# Binding a tryptophan loop and its neighbouring strand on a lipoyl-binding domain

A tryptophan in a loop was the most distinctive residue of the site studied here, on a lipoyl-binding domain-containing protein from Propionibacteriaceae. The starting design was a 93-residue minibinder. All structures were predicted, and every judgement of binding was computed from them rather than measured.

Target sequence: MAITAITMPKWGMTMQEGEFTEWNVAEGDTVAVEDNLGGISSDKIEGELPSPAAGVIRRLIAEPGQSYEVGALLGVIADADTPDAEIEAFIAQHG

Starting binder: SLKIFLYYMLGPLGRRALVNPTPDFGVEVSIKKIIENGRIRVRFQRVLRLSKNDVKTRNAYARFDTEKEADEWKKELEEALEEIIAEEKAANQ

This is the structural model for those sequences.
């Protein structure tokens, strides 16, 4: 029942944004906590984006090659049966 | 600071495992210079063991123009890790 945001992490005191490089998952995939969801690059460091929660990837918002501020919504994890309307409301609340 | 990076890469459970491991709960950190196709990188790898069958790995790579810069960064990262371990041990007393 929980809806979880996948957000741009902060890797350093001065980091304000990072480049999203790729997704390693697709919408509909089931993930566990700490699963590798994709890649992030900032300050010449390229690292893996771990899943913050277990659930289903309901939305992939970030586009490869684009930069996003720390805390920006990159995607959404929720139960498979969570209504789409609730997912859209969650996204609107974060946007 | 490299400590913020390490806090993120280790995570709360990783930091706890550094100072209070058990046979089924532990963490290993590998910091290795890698030279491939002319690219010089330092890989940070953290392997977190949550149970006998639950192991989670995180990787990050930093890129450098020279091996000297990579060696210096690697040393700084290792020193920052030692500082975190010391701080976590002190906090558990």
């Amino acid at each position: 029942m929980a809806i979880t945001a996948i957000t741009m992490p902060k890797w350093g005191m001065t980091m304000q944004e990072g480049e999203f490089t790729e997704w390693n998952v697709a919408e509909g995939d089931t993930v566990a906590v700490e699963d590798n969801l994709g890649g992030i690059s900032s300050d010449k460091i390229e690292g893996e984006l771990p899943s913050p929660a277990a659930g289903v990837i309901r939305r992939l918002i970030a586009e490869p090659g684009q930069s996003y501020e720390v805390g920006a919504l990159l995607g959404v994890i929720a139960d498979a049966d969570t209504p789409d309307a609730e997912i859209e409301a969650f996204i609107a609340q974060h946007g | 600071s490299l400590k913020i990076f390490l806090y993120y890469m280790l995570g709360p459970l990783g930091r706890r495992a550094l100072v209070n491991p058990t046979p089924d709960f532990g963490v290993e950190v590998s910091i290795k210079k890698i030279i491939e196709n002319g690219r010089i990188r330092v890989r940070f790898q953290r392997v977190l063991r949550l149970s006998k069958n639950d192991v989670k790995t995180r990787n990050a790579y930093a890129r450098f123009d020279t091996e000297k810069e990579a060696d210096e960064w690697k040393k700084e990262l290792e020193e920052a890790l030692e500082e975190i371990i010391a701080e976590e041990k002190a906090a558990n007393q």

The binder's first helix gathered I4, F5 and Y8 around the target's tryptophan, W11. In its third strand, N59, Y61 and R63 paired through backbone hydrogen bonds with target E48, E46 and K44, respectively. At an acidic loop, binder R46 and R58 formed salt bridges with target E34, as did binder K56 with target D35. Each trial edited the best binder so far, termed the parent.

## The paired strands and their flanks

With A60L and Y61H in the third strand, predicted binding came out weaker than for the parent. Binder A60 had only grazed target I45, E46 and G47, while Y61 paired with E46. The variant could not be placed reliably. Leucine may have crowded the strand junction, but its effect was not separated from that of histidine.

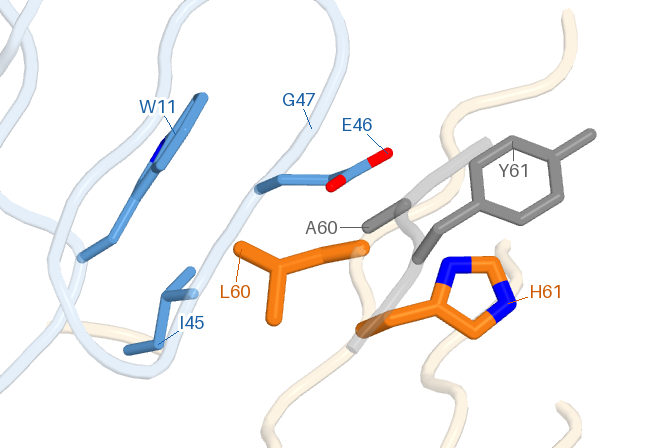
A60L and Y61H near target W11, I45, E46 and G47, with old side chains in gray, new ones in orange and target residues in blue. In every panel, a dashed line is a polar contact in that particular model; a bond that most other predictions lack is treated as absent in the text.

Y8I and A60S gave a far worse predicted binder, with no dependable pose. In the first helix, Y8 had rested against target P9, W11 and P50, a span that the shorter isoleucine probably could not cover. The simultaneous strand edit left that explanation tentative.

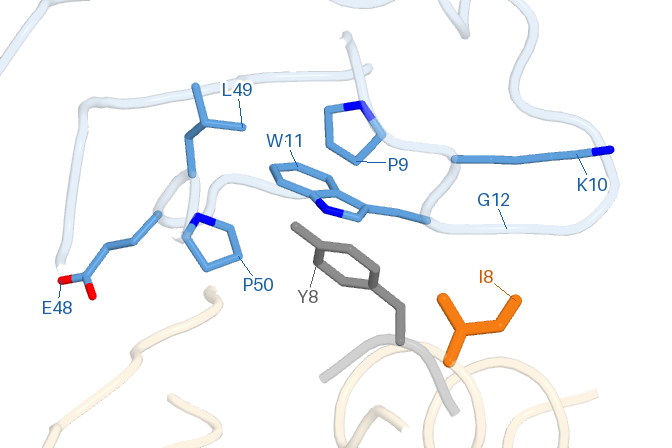
Y8I beside target P9, W11, E48 and P50.

Due to R43H and A60S, the modelled interaction was reinforced, and both edits were carried forward. Binder position 43, in the second strand, had no persistent target contact before or after. Serine 60 added a hydrogen bond to the backbone of target E46, although binder N59 lost its backbone pairing with E48. A small hydroxyl plausibly suited this junction, and its acceptance here pointed to Y8I as the liability in the preceding trial.

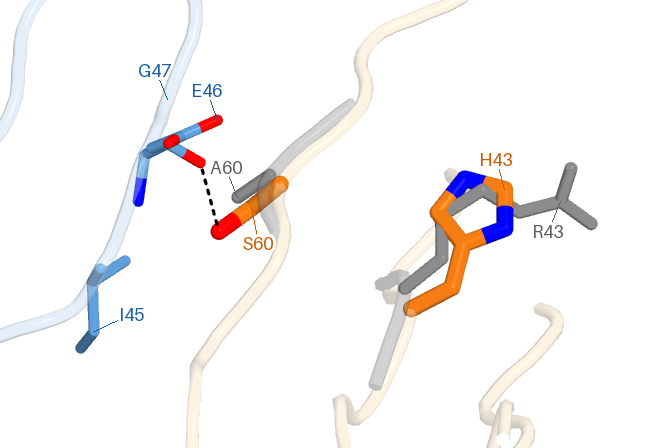
A60S and R43H, shown with target I45, E46 and G47.

With Y61H and A62D, computed binding was far weaker than for the new parent, and no reliable complex emerged. Binder Y61 had paired with target E46, and A62 had lightly met K44 and I45. Aspartate may have been costly to shield from water beside I45, though Y61H had now featured in both setbacks confined to this strand.

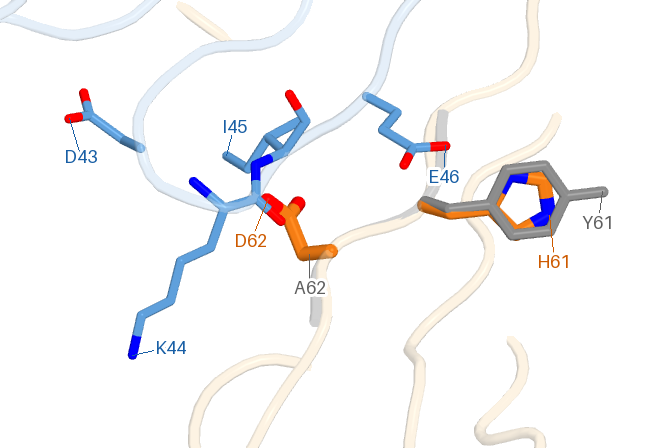
A62D and Y61H laid onto the parent's pose, beside target D43, K44, I45 and E46.

I4V, L48I and N59Q made a much poorer binder in the prediction. Binder I4 had lain against target W11, G12 and M13, L48 in the second strand had brushed E34, and N59 had hydrogen-bonded to E48. Each edit preserved chemical character while altering length or branching. Shape therefore seemed to matter, but the pose was too uncertain to show where.

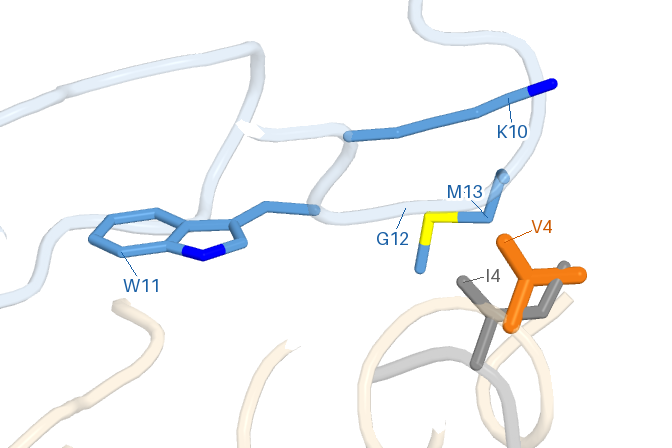
I4V beside target K10, W11, G12 and M13.

## The acidic loop and the helix contacts

Owing to G26S and R58N, the predicted interaction was strengthened, and this variant became the parent. Binder position 26, in the first strand, remained without a lasting target contact. R58 had bridged to target E34 and leaned on P50, whereas asparagine merely skimmed E48 and P50. Binder N59 regained its backbone pairing with E48, while Y8 and S60 lost hydrogen bonds to the target backbone. The shorter side chain may have let the strand settle, but this mixed exchange did not clearly explain the gain.

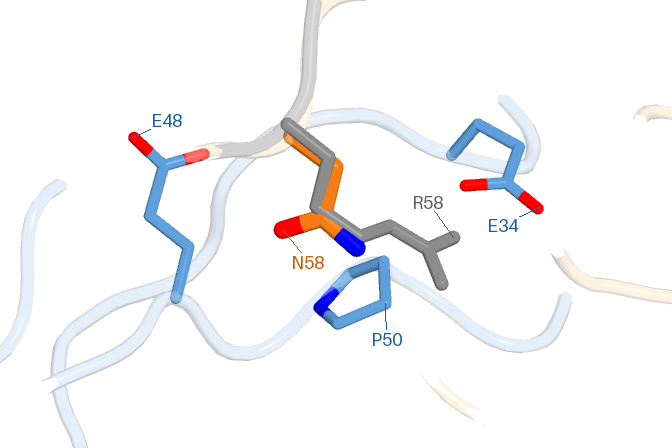
R58N beside target E34, E48 and P50.

With I4L, K56L and R63N, modelled binding fell far below the parent's. Leucine 4 contacted target K10 and G12, giving up W11 and M13. Leucine 56 still touched target E34 but, being uncharged, lost the salt bridge to D35. Binder N63 kept the strand pairing and added hydrogen bonds to K44 and E46, and binder R41 gained a salt bridge to E46. These polar additions apparently could not repay the losses.

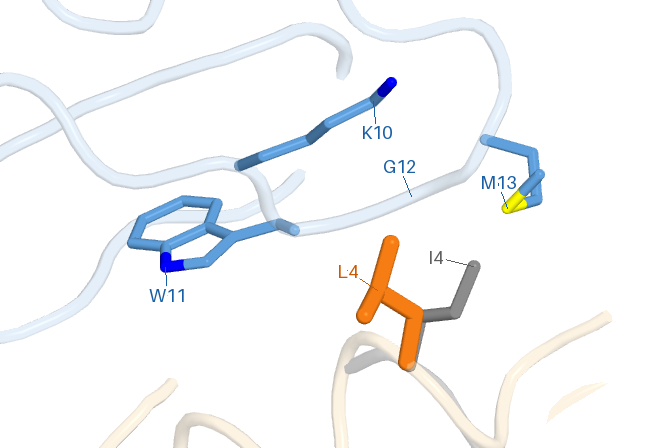
I4L with target K10, W11, G12 and M13.

F5Q and Y8M yielded a worse predicted binder. Both new helix residues still touched target W11, but position 5 lost its backbone bond to W11 and its contact with I45, and position 8 lost P9 and P50. Binder I4 also withdrew from W11 and G12. Despite new contacts along the binder's strands, flexible side chains seemed poor substitutes for the aromatic rings.

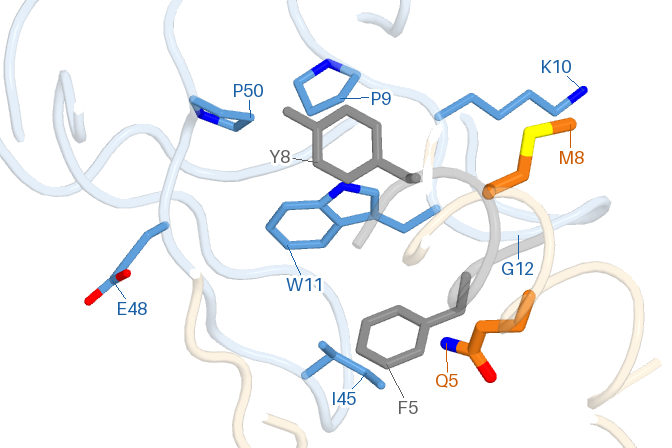
F5Q and Y8M among target P9, W11, I45 and P50.

Due to I4F, K56T and S60F, the computed interaction was severely undermined, leaving no trustworthy pose. Threonine could not reproduce the salt bridge from binder K56 to target D35. The phenylalanines may also have been too bulky where I4 had met the tryptophan loop and S60 had skirted the target strand.

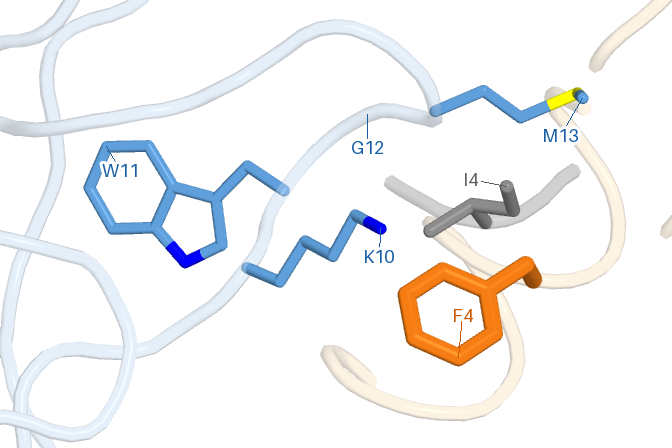
I4F near target K10, W11, G12 and M13.

With K56N and N59S in the third strand, binding was predicted to be far weaker than for the parent. The binder's placement was again uncertain. Asparagine removed the charge facing target D35, and serine was probably too short to reproduce the hold of N59 on target E48. Either edit could have been responsible.

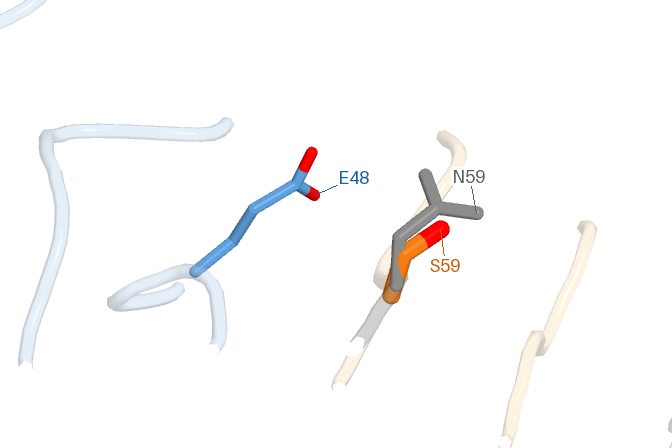
N59S beside target E48.

## Around and behind the binding face

K3L, E76D and I84V produced a better predicted binder, and all were retained. None of these positions, in the first and third helices, consistently touched the target before or after. Elsewhere, binder Y8 recovered its hydrogen bond to the backbone of target E48 and L48 settled against E34, while I4 lost G12. The benefit was presumably indirect, perhaps through helix positioning, and could not be assigned to one edit.

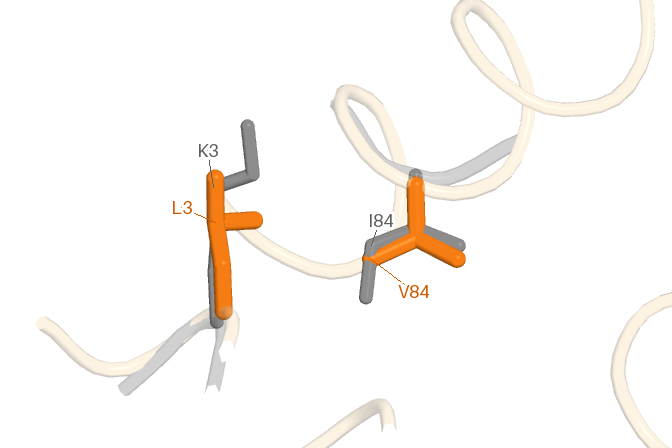
K3L and I84V, with no target residue near enough to be drawn.

Through Y8H and A62E, the modelled interaction was greatly weakened. Histidine kept contact with target P9 and W11 but lost the bond to the E48 backbone, probably for lack of tyrosine's reach. Glutamate 62 pressed against target K44 and I45, while binder F5 lost I45 and I4 lost W11 and M13. The larger strand residue may have displaced the helix.

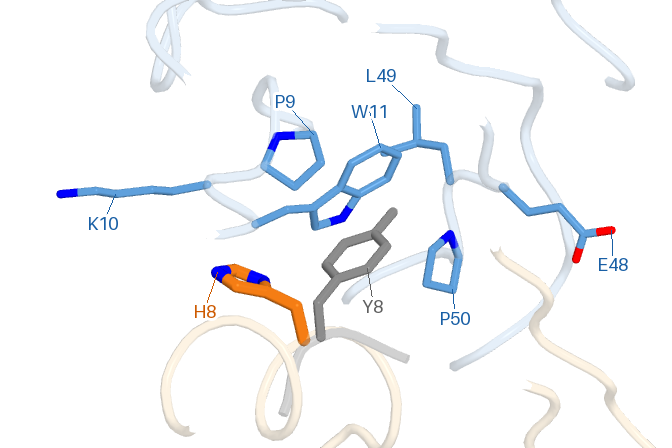
Y8H beside target P9, W11, E48 and P50.

With N58L and Y61L, predicted binding came out much weaker than for the parent. Leucine 58 fitted more closely against target E48 and P50, and leucine 61 preserved the pairing with E46. Binder I4, Y8 and S60 gained contacts, although F5 lost target I45. The contacts did not readily explain so large a decline.

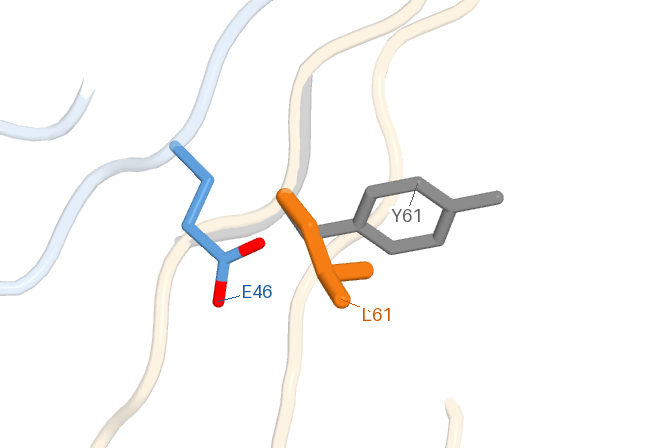
Y61L beside target E46.

## The aromatic cluster at target W11

F5Y and L48I gave a poorer modelled binder. Tyrosine retained the backbone bond to target W11 and the contact with I45, but no longer nestled against the tryptophan. Isoleucine 48 lost touch with target E34. New contacts from binder I4, M9 and S60 did not compensate, suggesting that the added hydroxyl, the altered branching or both disturbed the fit.

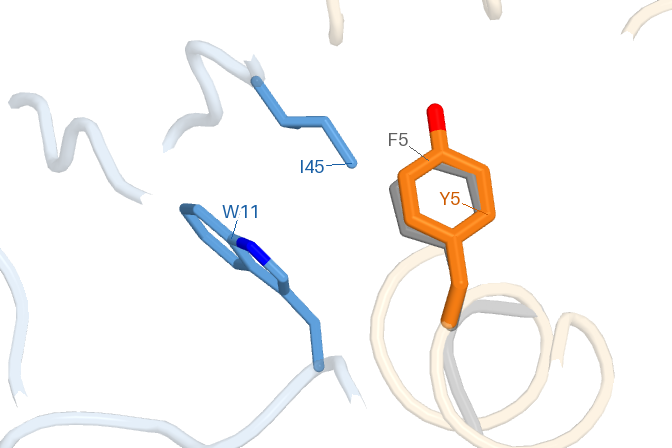
F5Y with target W11 and I45.

Due to Y8W and N59Y, the predicted interaction was undermined. Binder W8 stayed against target P9 and W11 but hydrogen-bonded to the backbone of K10 instead of E48. Tyrosine 59 kept its backbone bonds to E48 while losing asparagine's side-chain contacts, and binder L48 left E34. Both edits thus loosened the hold on target E48, a plausible cause despite gains by binder M9, Y61 and R63.

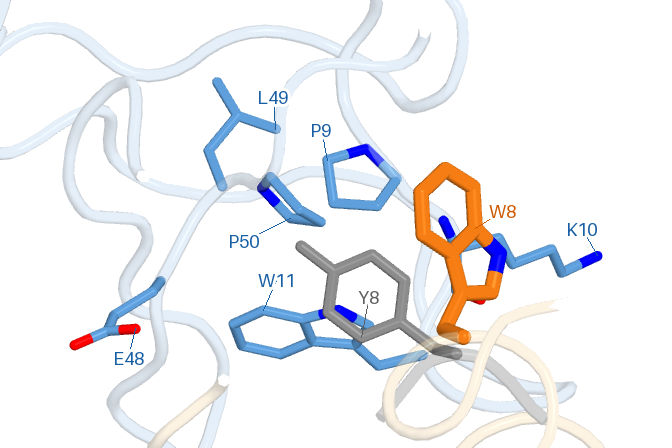
Y8W among target P9, K10, W11 and E48.

With I4T, F5L and R63Q, computed binding was far weaker than for the parent. Threonine 4 exchanged target M13 for G12, and leucine 5 kept phenylalanine's partners. Glutamine 63 remained paired with target K44 but no longer lay closely against it, and binder N59 fitted less snugly against E48. Since much of the interface survived, reduced nonpolar surface around W11 was one possible explanation.

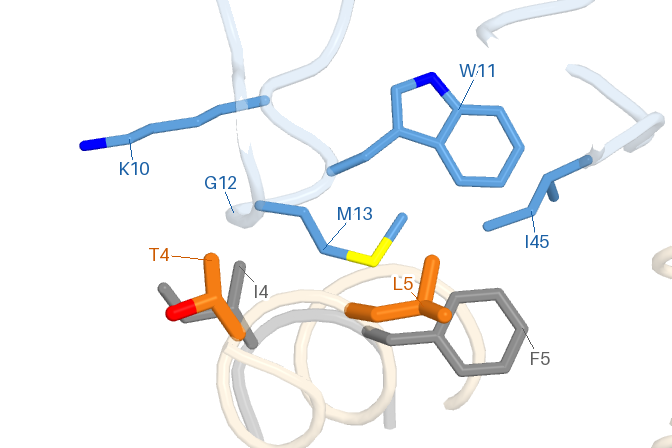
I4T and F5L near target W11, G12, M13 and I45.

F5L and L48K made a far worse predicted binder. Leucine 5 still touched target W11 and I45 but this time lost the backbone bond, while binder I4 lost W11 and Y8 its bond to E48. Lysine 48 formed a salt bridge to target E34 as binder R46 lost its own, so the added charge apparently only replaced an existing partner.

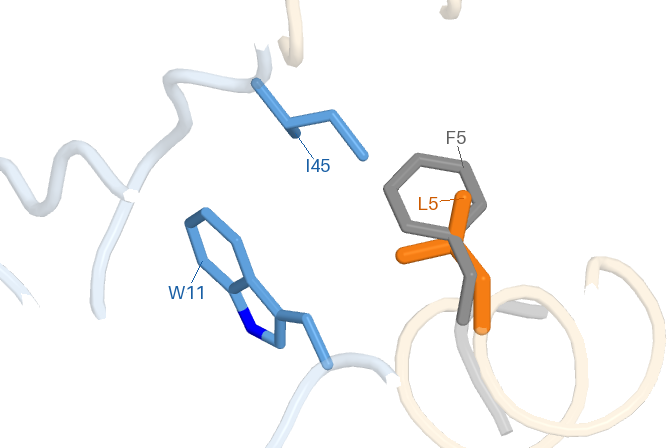
F5L beside target W11 and I45.

Owing to F5M, R46E and A62I, the modelled interaction was sharply weakened. Methionine touched target W11 but lost the backbone bond and I45, which isoleucine 62 now contacted. In the binder's second strand, R46E replaced the salt bridge to target E34 with a presumably repulsive pairing of like charges. Binder L13 and G14 reached target V33 and E34, but I4 lost W11 and Y8 its bond to E48.

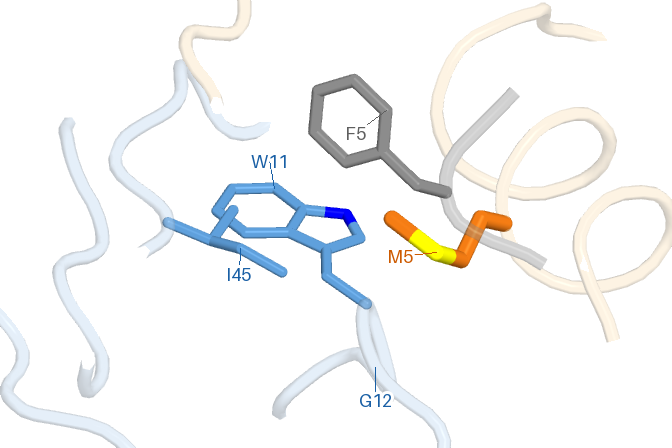
F5M near target W11, G12 and I45.

## The interface as a whole

The best design arose in the eleventh trial and carried K3L, G26S, R43H, R58N, A60S, E76D and I84V. It was predicted to bind far better than the starting design, through a confidently modelled interface.

Final binder: SLLIFLYYMLGPLGRRALVNPTPDFSVEVSIKKIIENGRIRVHFQRVLRLSKNDVKTNNSYARFDTEKEADEWKKDLEEALEEVIAEEKAANQ

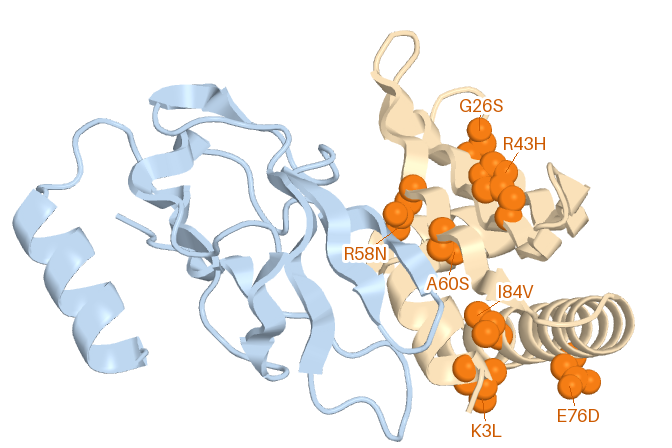
The final complex, with the target in pale blue, the binder in pale orange and side chains that differ from the start as orange spheres.

The predictions favored a nonpolar cluster around target W11: isoleucine at binder position 4, phenylalanine at 5, and tyrosine at 8, which also reached the E48 backbone. They favored strand pairing through binder N59, Y61 and R63, with asparagine's side chain engaging target E48 and small residues at 60 and 62. At the acidic loop, they favored positive charges at binder 46 and 56, facing target E34 and D35, with leucine at 48, whereas the arginine at 58 was dispensable.

Because edits always came in groups, these preferences remained inferences. Predicted binding suffered in variants that reshaped the helix cluster, put bulky or acidic residues at 60 or 62, neutralized K56 or reversed the charge of R46. It improved when the main contact residues were preserved and the edits fell beside or behind them.